Editing a minibinder against a HIT domain-containing protein

The target is a HIT domain-containing protein from Actinomycetota.

Target sequence: MPSVFSKIISGDLPGHFVWKDELSVAFLSINPIASGHTLVIPKLEVDHWLDLPPEINAHLVQLAQIIGNAQMVAFNPLRVGMIIAGLEVPHTHLHVIPMEGMQDLDFSRATITADQSELSSNALLLRNTLESNGHSTGL

Starting binder, 88 residues: SRFELLKSNLRLMFQYLNMFYGQVKAEGEDPRTHERYVAAVDSVARDTLEVLGLSEEEALRFVRENREDAGDAPEMIIEHVEAWARRQ

A model of the two together, with the target as the first chain:
């Protein structure tokens, strides 16, 4: 059975994409802890990140840095945080989160019902910022 | 547990179906968007039955209990699961 993220990657379910490449995608969380909360996800469906090929893990971290640099410009946070948890979806994903404090890494504070127009605006802002930073988003 | 992780994954799929249904309503009567939404409902319904190893009645109850607000989406899932079960 494909994960929810594999269904989004295949186009069977919608997503607020900001990046697609040969190995990975990035799209906004629909349960953001902070504005701009982005998921960086391998196309290869592997449950636990420790079981991914090392070169895919390295690519994911490199993409997370690219996304984080765009988040600094787009959202002007104090920092960008990163977490790998894996307790909700059996598909490796990196949480890349604009932070003002440690509360922005607390999953109990995640939005239950996100405003879809805000998610669309944030995705557009991130895509435009990524392109302004010199990246081709593949979208 | 592994089972709880799979159930969490299904609950998130329901949230994405709710988002998709909102897009269908926002786009009016676009038949391509509606067809993609129906295919998404079918996909999630099949996964619900497969993952949970549930009877038709239990799978329908699970879907009803775990949706947030979908309008017609839950009825389409129910009808599709029922039709699929009859074909097996």

Every structure and binding outcome here comes from computation, not from experimental measurement.

Trial 1. Q: How are the binder edits N9H, L12E, Y16F and E68A expected to affect binding? A: It is likely impaired relative to the parent sequence, here the starting binder. On helix 1, H9 keeps the hydrogen bonds to target V4 and E88, but E12 leaves target V4, F5 and I30 for V89, and F16 loses target L13. Position 68 is away from the interface. Putting a charge against a greasy patch is a plausible cost, though no edit is isolated.

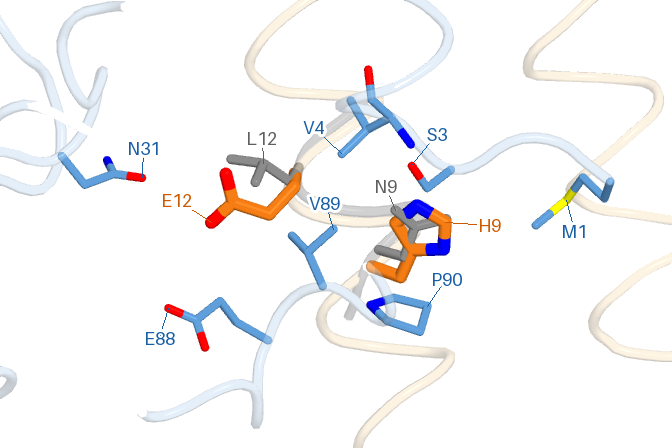
N9H and L12E near target V4, E88, V89 and P90, with old side chains gray, new ones orange and target residues blue. Each close-up shows one of several predicted models, with close polar atoms joined by dashes; the description keeps to bonds found in a majority of the models.

Trial 2. Q: Does the variant with L6W, L17M, Q23Y and E50M represent an improvement? A: No, a large predicted regression. W6 settles against target M1 and P90, and M50 against M1. However, M17 loosens its hold on target L13, Y23 leaves target P14, and binder R2 loses its salt bridge to target D47. The added hydrophobic contact apparently cannot cover the losses.

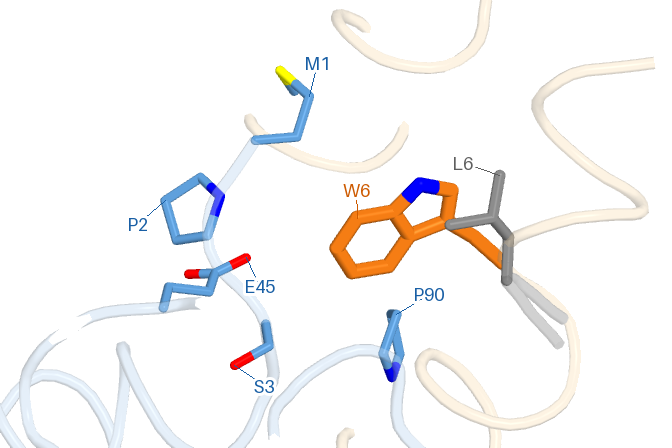
L6W beside target M1, P2 and P90.

Trial 3. Q: With L12F and M19L, does the binder still hold onto the target as well as before? A: No, it is predicted to hold on far less well. F12 trades target F5 and I30 for E88 and V89, while L19 keeps target P14 and Q116 but loses H16. Binder N9 also loses its backbone hydrogen bond to target E88. Both edits stay hydrophobic, which suggests that shape matters too.

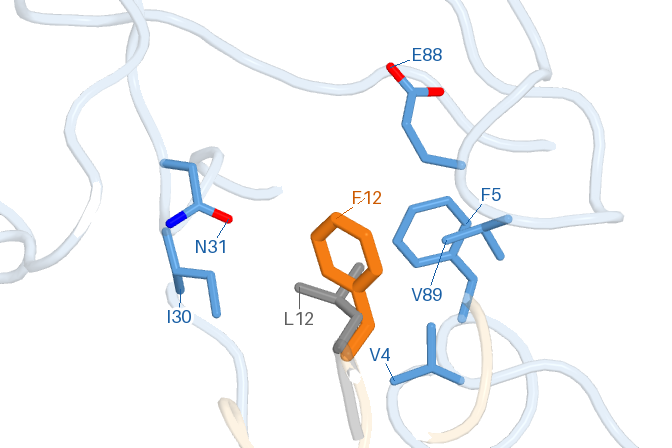
L12F among target V4, F5, I30, E88 and V89.

Trial 4. Q: Is the variant with L5P, Q15H, R36L and V51A predicted to bind more strongly? A: No, it appears to bind much more weakly. L5 lies along target L87, E88, V89 and P90, and proline keeps none of those contacts. Lacking a backbone NH, it may also disturb helix 1. H15 swaps a hydrogen bond to target N31 for contact with I30, L36 loses the bond to target G11, and A51 still reaches target M1.

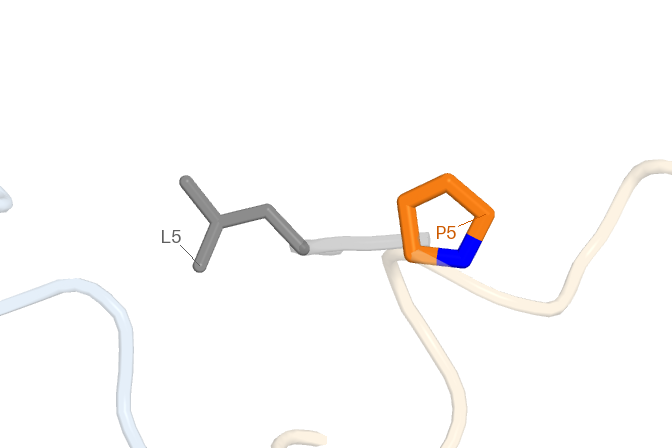
L5P, with the old binder laid onto the new pose and no target residue near enough to draw.

Trial 5. Q: Are L12N, Q15Y, L17A and D47V harmful or helpful? A: Very harmful together, the prediction says. Polar N12 loses target F5 and I30, Y15 meets target I30 instead of bonding to N31, and A17 only grazes target L13. On helix 2, binder V47 cannot keep the salt bridge to target K7. Both polar and hydrophobic pairings suffer, so the blame is hard to assign.

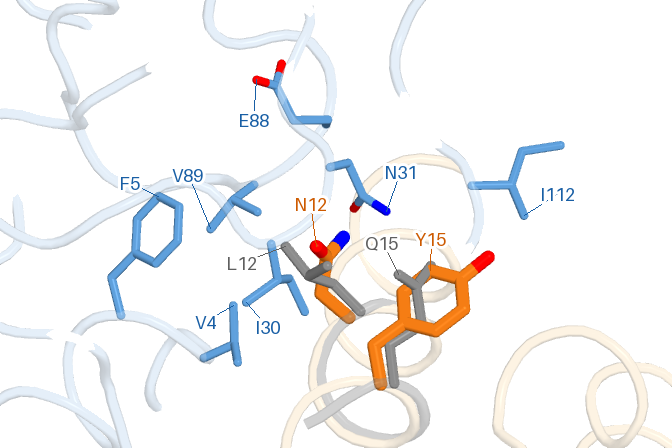
L12N and Q15Y near target V4, F5, I30, N31 and V89.

Trial 6. Q: Does binding get worse or better with L6I and E50D? A: Probably worse, though this prediction is uncertain. L6 brushes target M1 and P90, and E50 brushes M1, whereas neither replacement makes steady contact. Isoleucine and aspartate also favor helices less than the residues they replace, which could contribute.

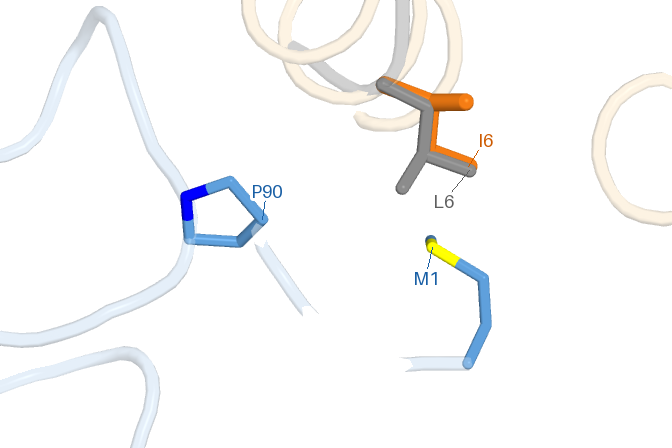
L6I with target M1 and P90.

Trial 7. Q: What is the expected outcome of M13F? A: Binding is likely to be badly impaired relative to the parent sequence. Binder M13 rests against target S3, V4 and K7, and phenylalanine keeps all three while adding target L13. The contacts alone don't explain the drop. Perhaps a rigid ring fits poorly where a flexible methionine can adapt.

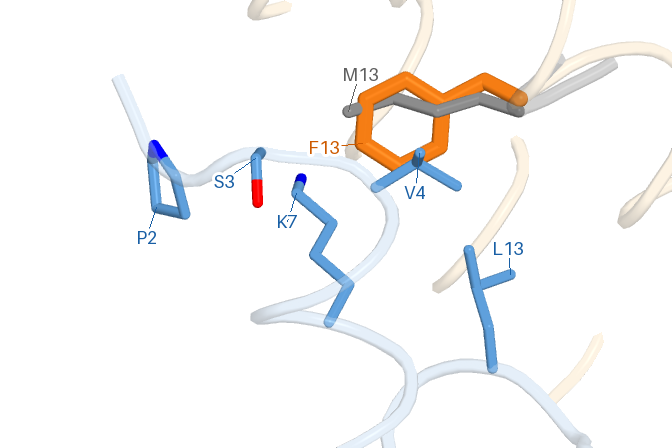
M13F beside target S3, V4, K7 and L13.

Trial 8. Q: Does M13F combined with M19S, R36N and D47Y represent an improvement? A: No, a large regression is predicted. F13 now touches only target V4 and L13. Small S19 hydrogen-bonds to target Q116 but gives up P14 and H16, N36 loses target G11, and Y47 loses the salt bridge to target K7. Since M13F does so badly alone, the other edits' effects are hard to read.

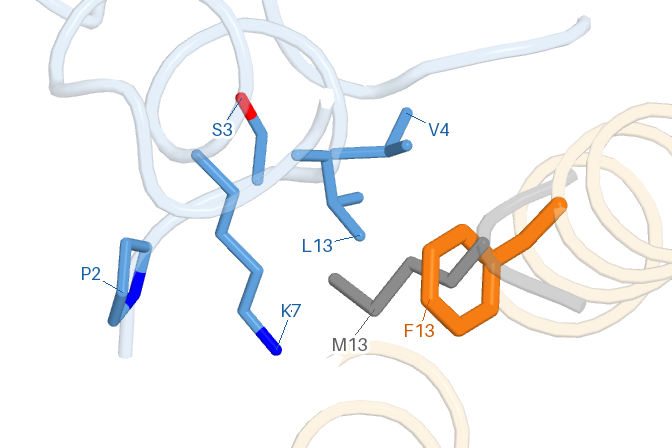
M13F with target S3, V4, K7 and L13.

Trial 9. Q: With L5P, M19F, A40L and E50A, does the binder hold on as well as before? A: No, its modelled hold is far weaker. Proline again removes position 5 from the interface, and hydrogen bonds from binder N9 to target E88 and binder S43 to target K7 disappear. F19 leaves target P14 and H16 to lie against I30, A114, Q116 and L119. L40 leans on target D12, and A50 has no steady partner. Proline is a natural suspect, but it is never tested alone.

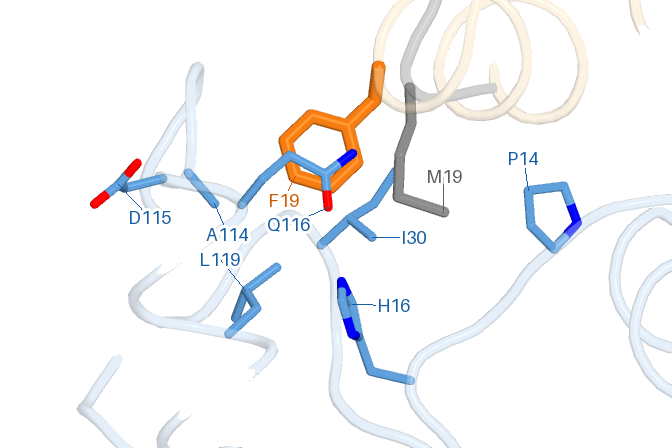
M19F among target P14, H16, I30, A114, Q116 and L119.

Trial 10. Q: Is the variant with M19Q and A59V predicted to bind more strongly? A: No, it appears to bind more weakly. Q19 gains a hydrogen bond to target Q116 but loses P14 and H16. Position 59, on helix 3, stays clear of the target. The likeliest reading is that an exposed hydrogen bond is a poor substitute for methionine's packing, although valine could also affect the fold.

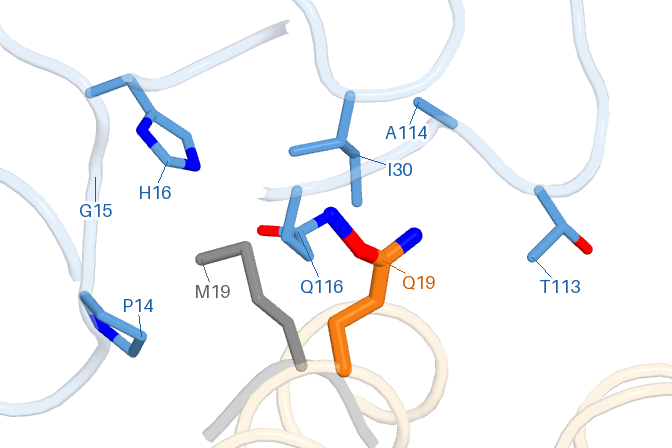
M19Q near target P14, H16 and Q116.

Trial 11. Q: Is L6G harmful or helpful? A: Harmful, according to the prediction. Glycine removes the leucine's light contact with target M1 and P90. That is little to lose, so glycine's flexibility may also be loosening this part of helix 1.

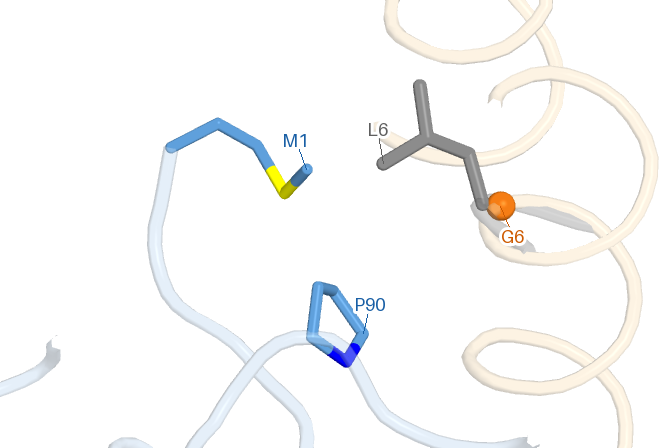
L6G beside target M1 and P90.

Trial 12. Q: Does binding get worse or better with S8G? A: Most likely neither, as the computed outcome is about the same. The serine's hydrogen bond to the backbone of target E88 goes, and binder L5 loses target V89 and P90. That bond therefore looks dispensable, perhaps because water can replace it. The parent sequence keeps S8.

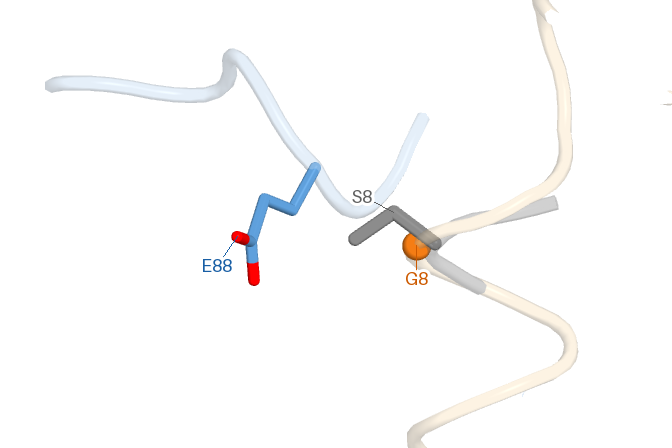
S8G next to target E88.

Trial 13. Q: What is the expected outcome of R36Y, A40L, S43W and D47R, all on helix 2? A: Binding is likely to be severely impaired. Y36 loses target G11, while L40 presses against target D12 and L13, and W43 against target M1, V4 and K7. The cost may be that target K7 loses both polar partners, the hydrogen bond from S43 and the salt bridge from binder D47, whose charge is now reversed.

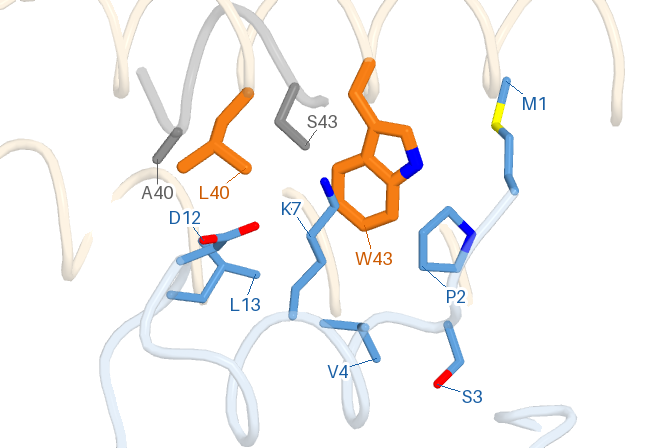
S43W and A40L near target M1, V4, K7, D12 and L13.

Trial 14. Q: Does the variant with L12Y, Y16N, R36M and V51A represent an improvement? A: No, it is a large predicted regression. Y16 spans target V4, I8, L13 and I30, and the small, polar asparagine abandons all four for P14. Y12 leaves target F5 and I30 for E88 and V89. M36 loses target G11, while A51 keeps target M1. Stripping so much cover from the hydrophobic patch plausibly drives the result.

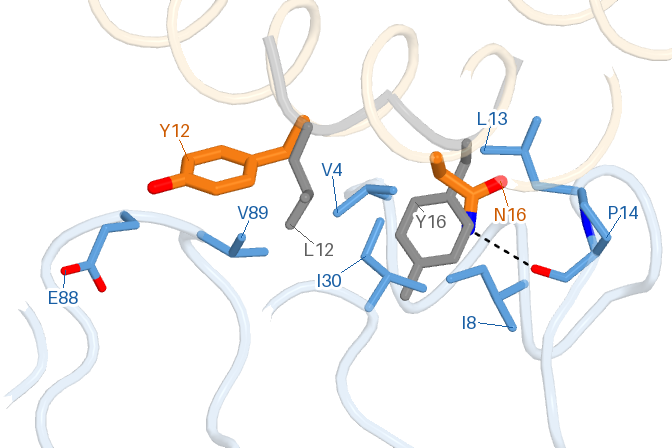
Y16N and L12Y among target V4, I8, L13, P14, I30 and V89.

Trial 15. Q: With R36V, does the binder still hold onto the target as well as before? A: Yes, and it is predicted to hold on even better. Valine gives up the hydrogen bond to the backbone of target G11 and makes no steady contact of its own. Elsewhere, binder M19 picks up target I30, and binder R46 approaches the like-charged target K7. These shifts don't clearly explain the gain, but the G11 bond seems unnecessary. R36V joins the parent sequence.

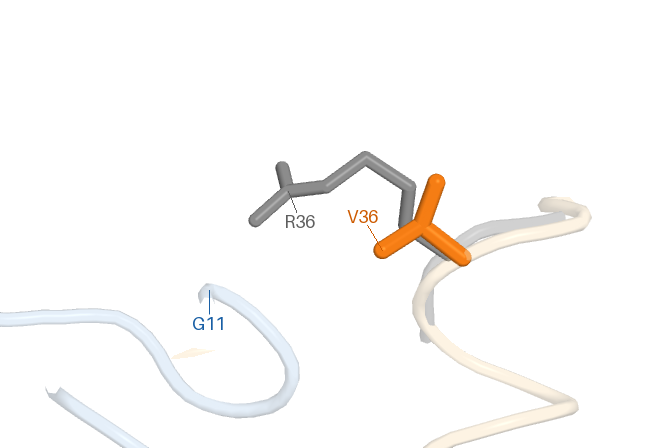
R36V with target G11.

Trial 16. Q: Is the variant with L6I, N9Q, L12M and Q23L predicted to bind more strongly? A: No, it appears to bind far more weakly. Q9 preserves the hydrogen bonds to target V4 and E88, and L23 still touches target P14. I6 loses its faint contacts, and binder L17 slips off target L13. M12 keeps target V4 and F5 but exchanges I30 for V89. Every replacement of L12 has lost I30, hinting that leucine fits best, though other edits always come along.

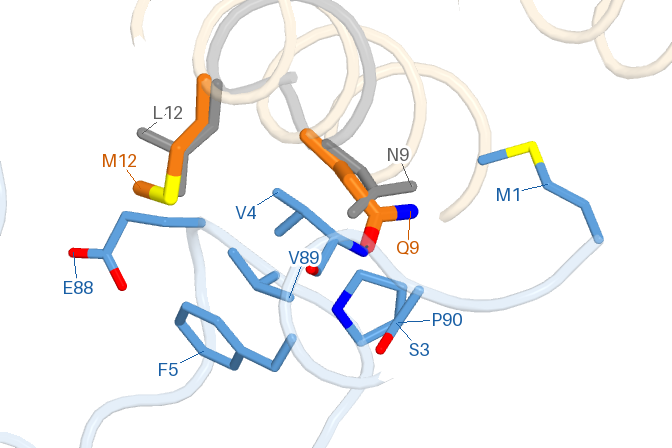
N9Q and L12M near target S3, V4, F5, E88, V89 and P90.

Trial 17. Q: Is V44I harmful or helpful? A: Neither, the prediction suggests. The slightly longer side chain reaches from helix 2 to target K7 and L13, where valine has no steady contact, while binder N9 stops nestling against target V4. The gain and loss may cancel, or both may be minor. The parent sequence keeps V44.

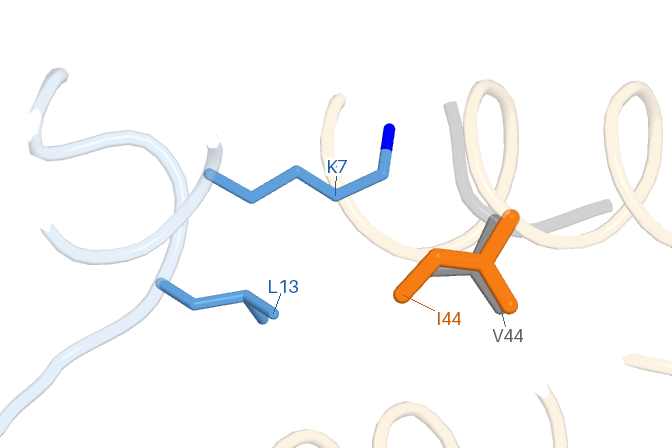
V44I beside target K7 and L13.

Trial 18. Q: Does binding get worse or better with R2Y and A83E? A: Better, most likely, going by the model. Y2 gives up the salt bridge to target D47 and only skims that residue and target P90. E83, on helix 4, makes no steady target contact. The contacts don't account for the gain, and neither edit can claim it alone, but the salt bridge looks expendable. Both edits join the parent sequence.

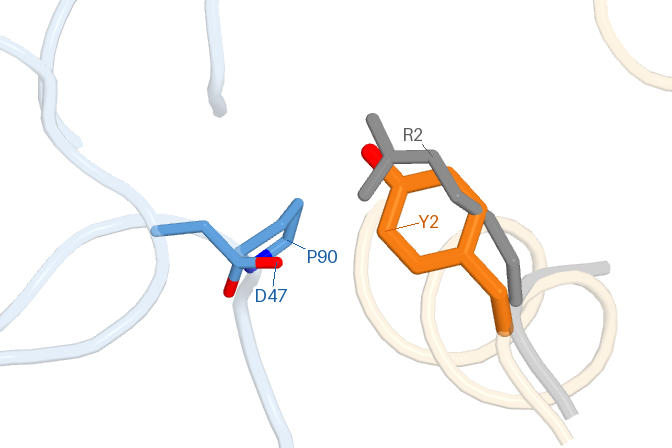
R2Y near target D47 and P90.

Trial 19. Q: What is the expected outcome of N9D, V36R, L54K and P74L? A: Binding is likely improved relative to the parent sequence. D9 keeps the hydrogen bonds to target V4 and E88 and adds packing against S3 and V4. Aspartate may suit this spot because the exposed backbone NH groups at the start of a helix, here around target V4, welcome a negative charge. R36 returns with its bond to target G11, binder Y2 settles against target P90, and binder R46 no longer crowds target K7. K54, in a loop, and L74, on helix 4, stay off the interface. All four edits are kept, with none isolated as the cause.

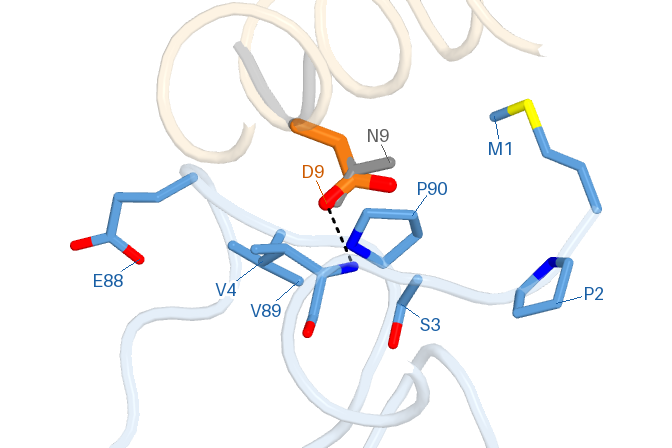
N9D among target S3, V4, E88, V89 and P90.

The best design overall is the one from trial 19, which differs from the start by R2Y, N9D, L54K, P74L and A83E. It is predicted to bind far better than the starting binder, with a confidently modelled interface.

Final sequence: SYFELLKSDLRLMFQYLNMFYGQVKAEGEDPRTHERYVAAVDSVARDTLEVLGKSEEEALRFVRENREDAGDALEMIIEHVEEWARRQ

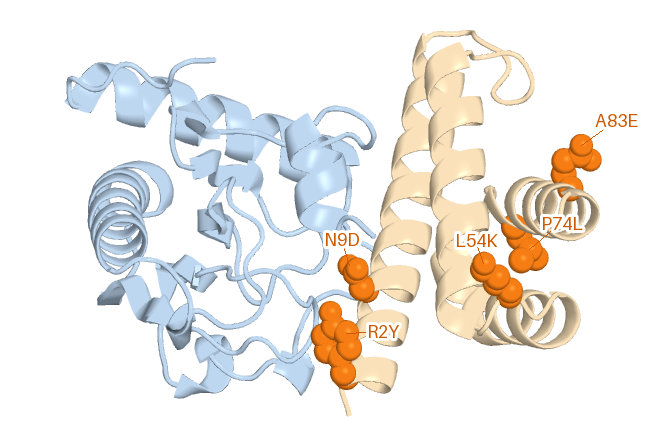
The final complex, with the target pale blue, the binder pale orange and side chains that differ from the start as orange spheres.

So what does this target want? The predictions favor a binder whose first helix covers the hydrophobic surface with closely fitting side chains: leucine at 5 against target L87 to P90, leucine at 12 against V4 and I30, and tyrosine at 16 across V4, I8, L13 and I30. They also favor flexible methionines at 13, against target S3, V4 and K7, and at 19, against P14 and H16. Binder L17 and F20 extend the cover over target L13 and P14.

Polar partners complete the favored interface: aspartate at 9 bonding to the backbone of target V4, glutamine at 15 for target N31, and binder S43 and D47 for target K7. Position 2 can trade its salt bridge for a tyrosine, position 8 tolerates glycine, and position 36 works with arginine or valine.

The clearest things to avoid, because each is tested alone, are phenylalanine at 13 and glycine at 6. Combined edits also argue against proline at 5, replacing L12 or M19, a small polar residue at 16, and removing the negative charge at binder position 47. Above all, the predictions favor preserving the fit of the central side chains over adding bulk to gain contacts.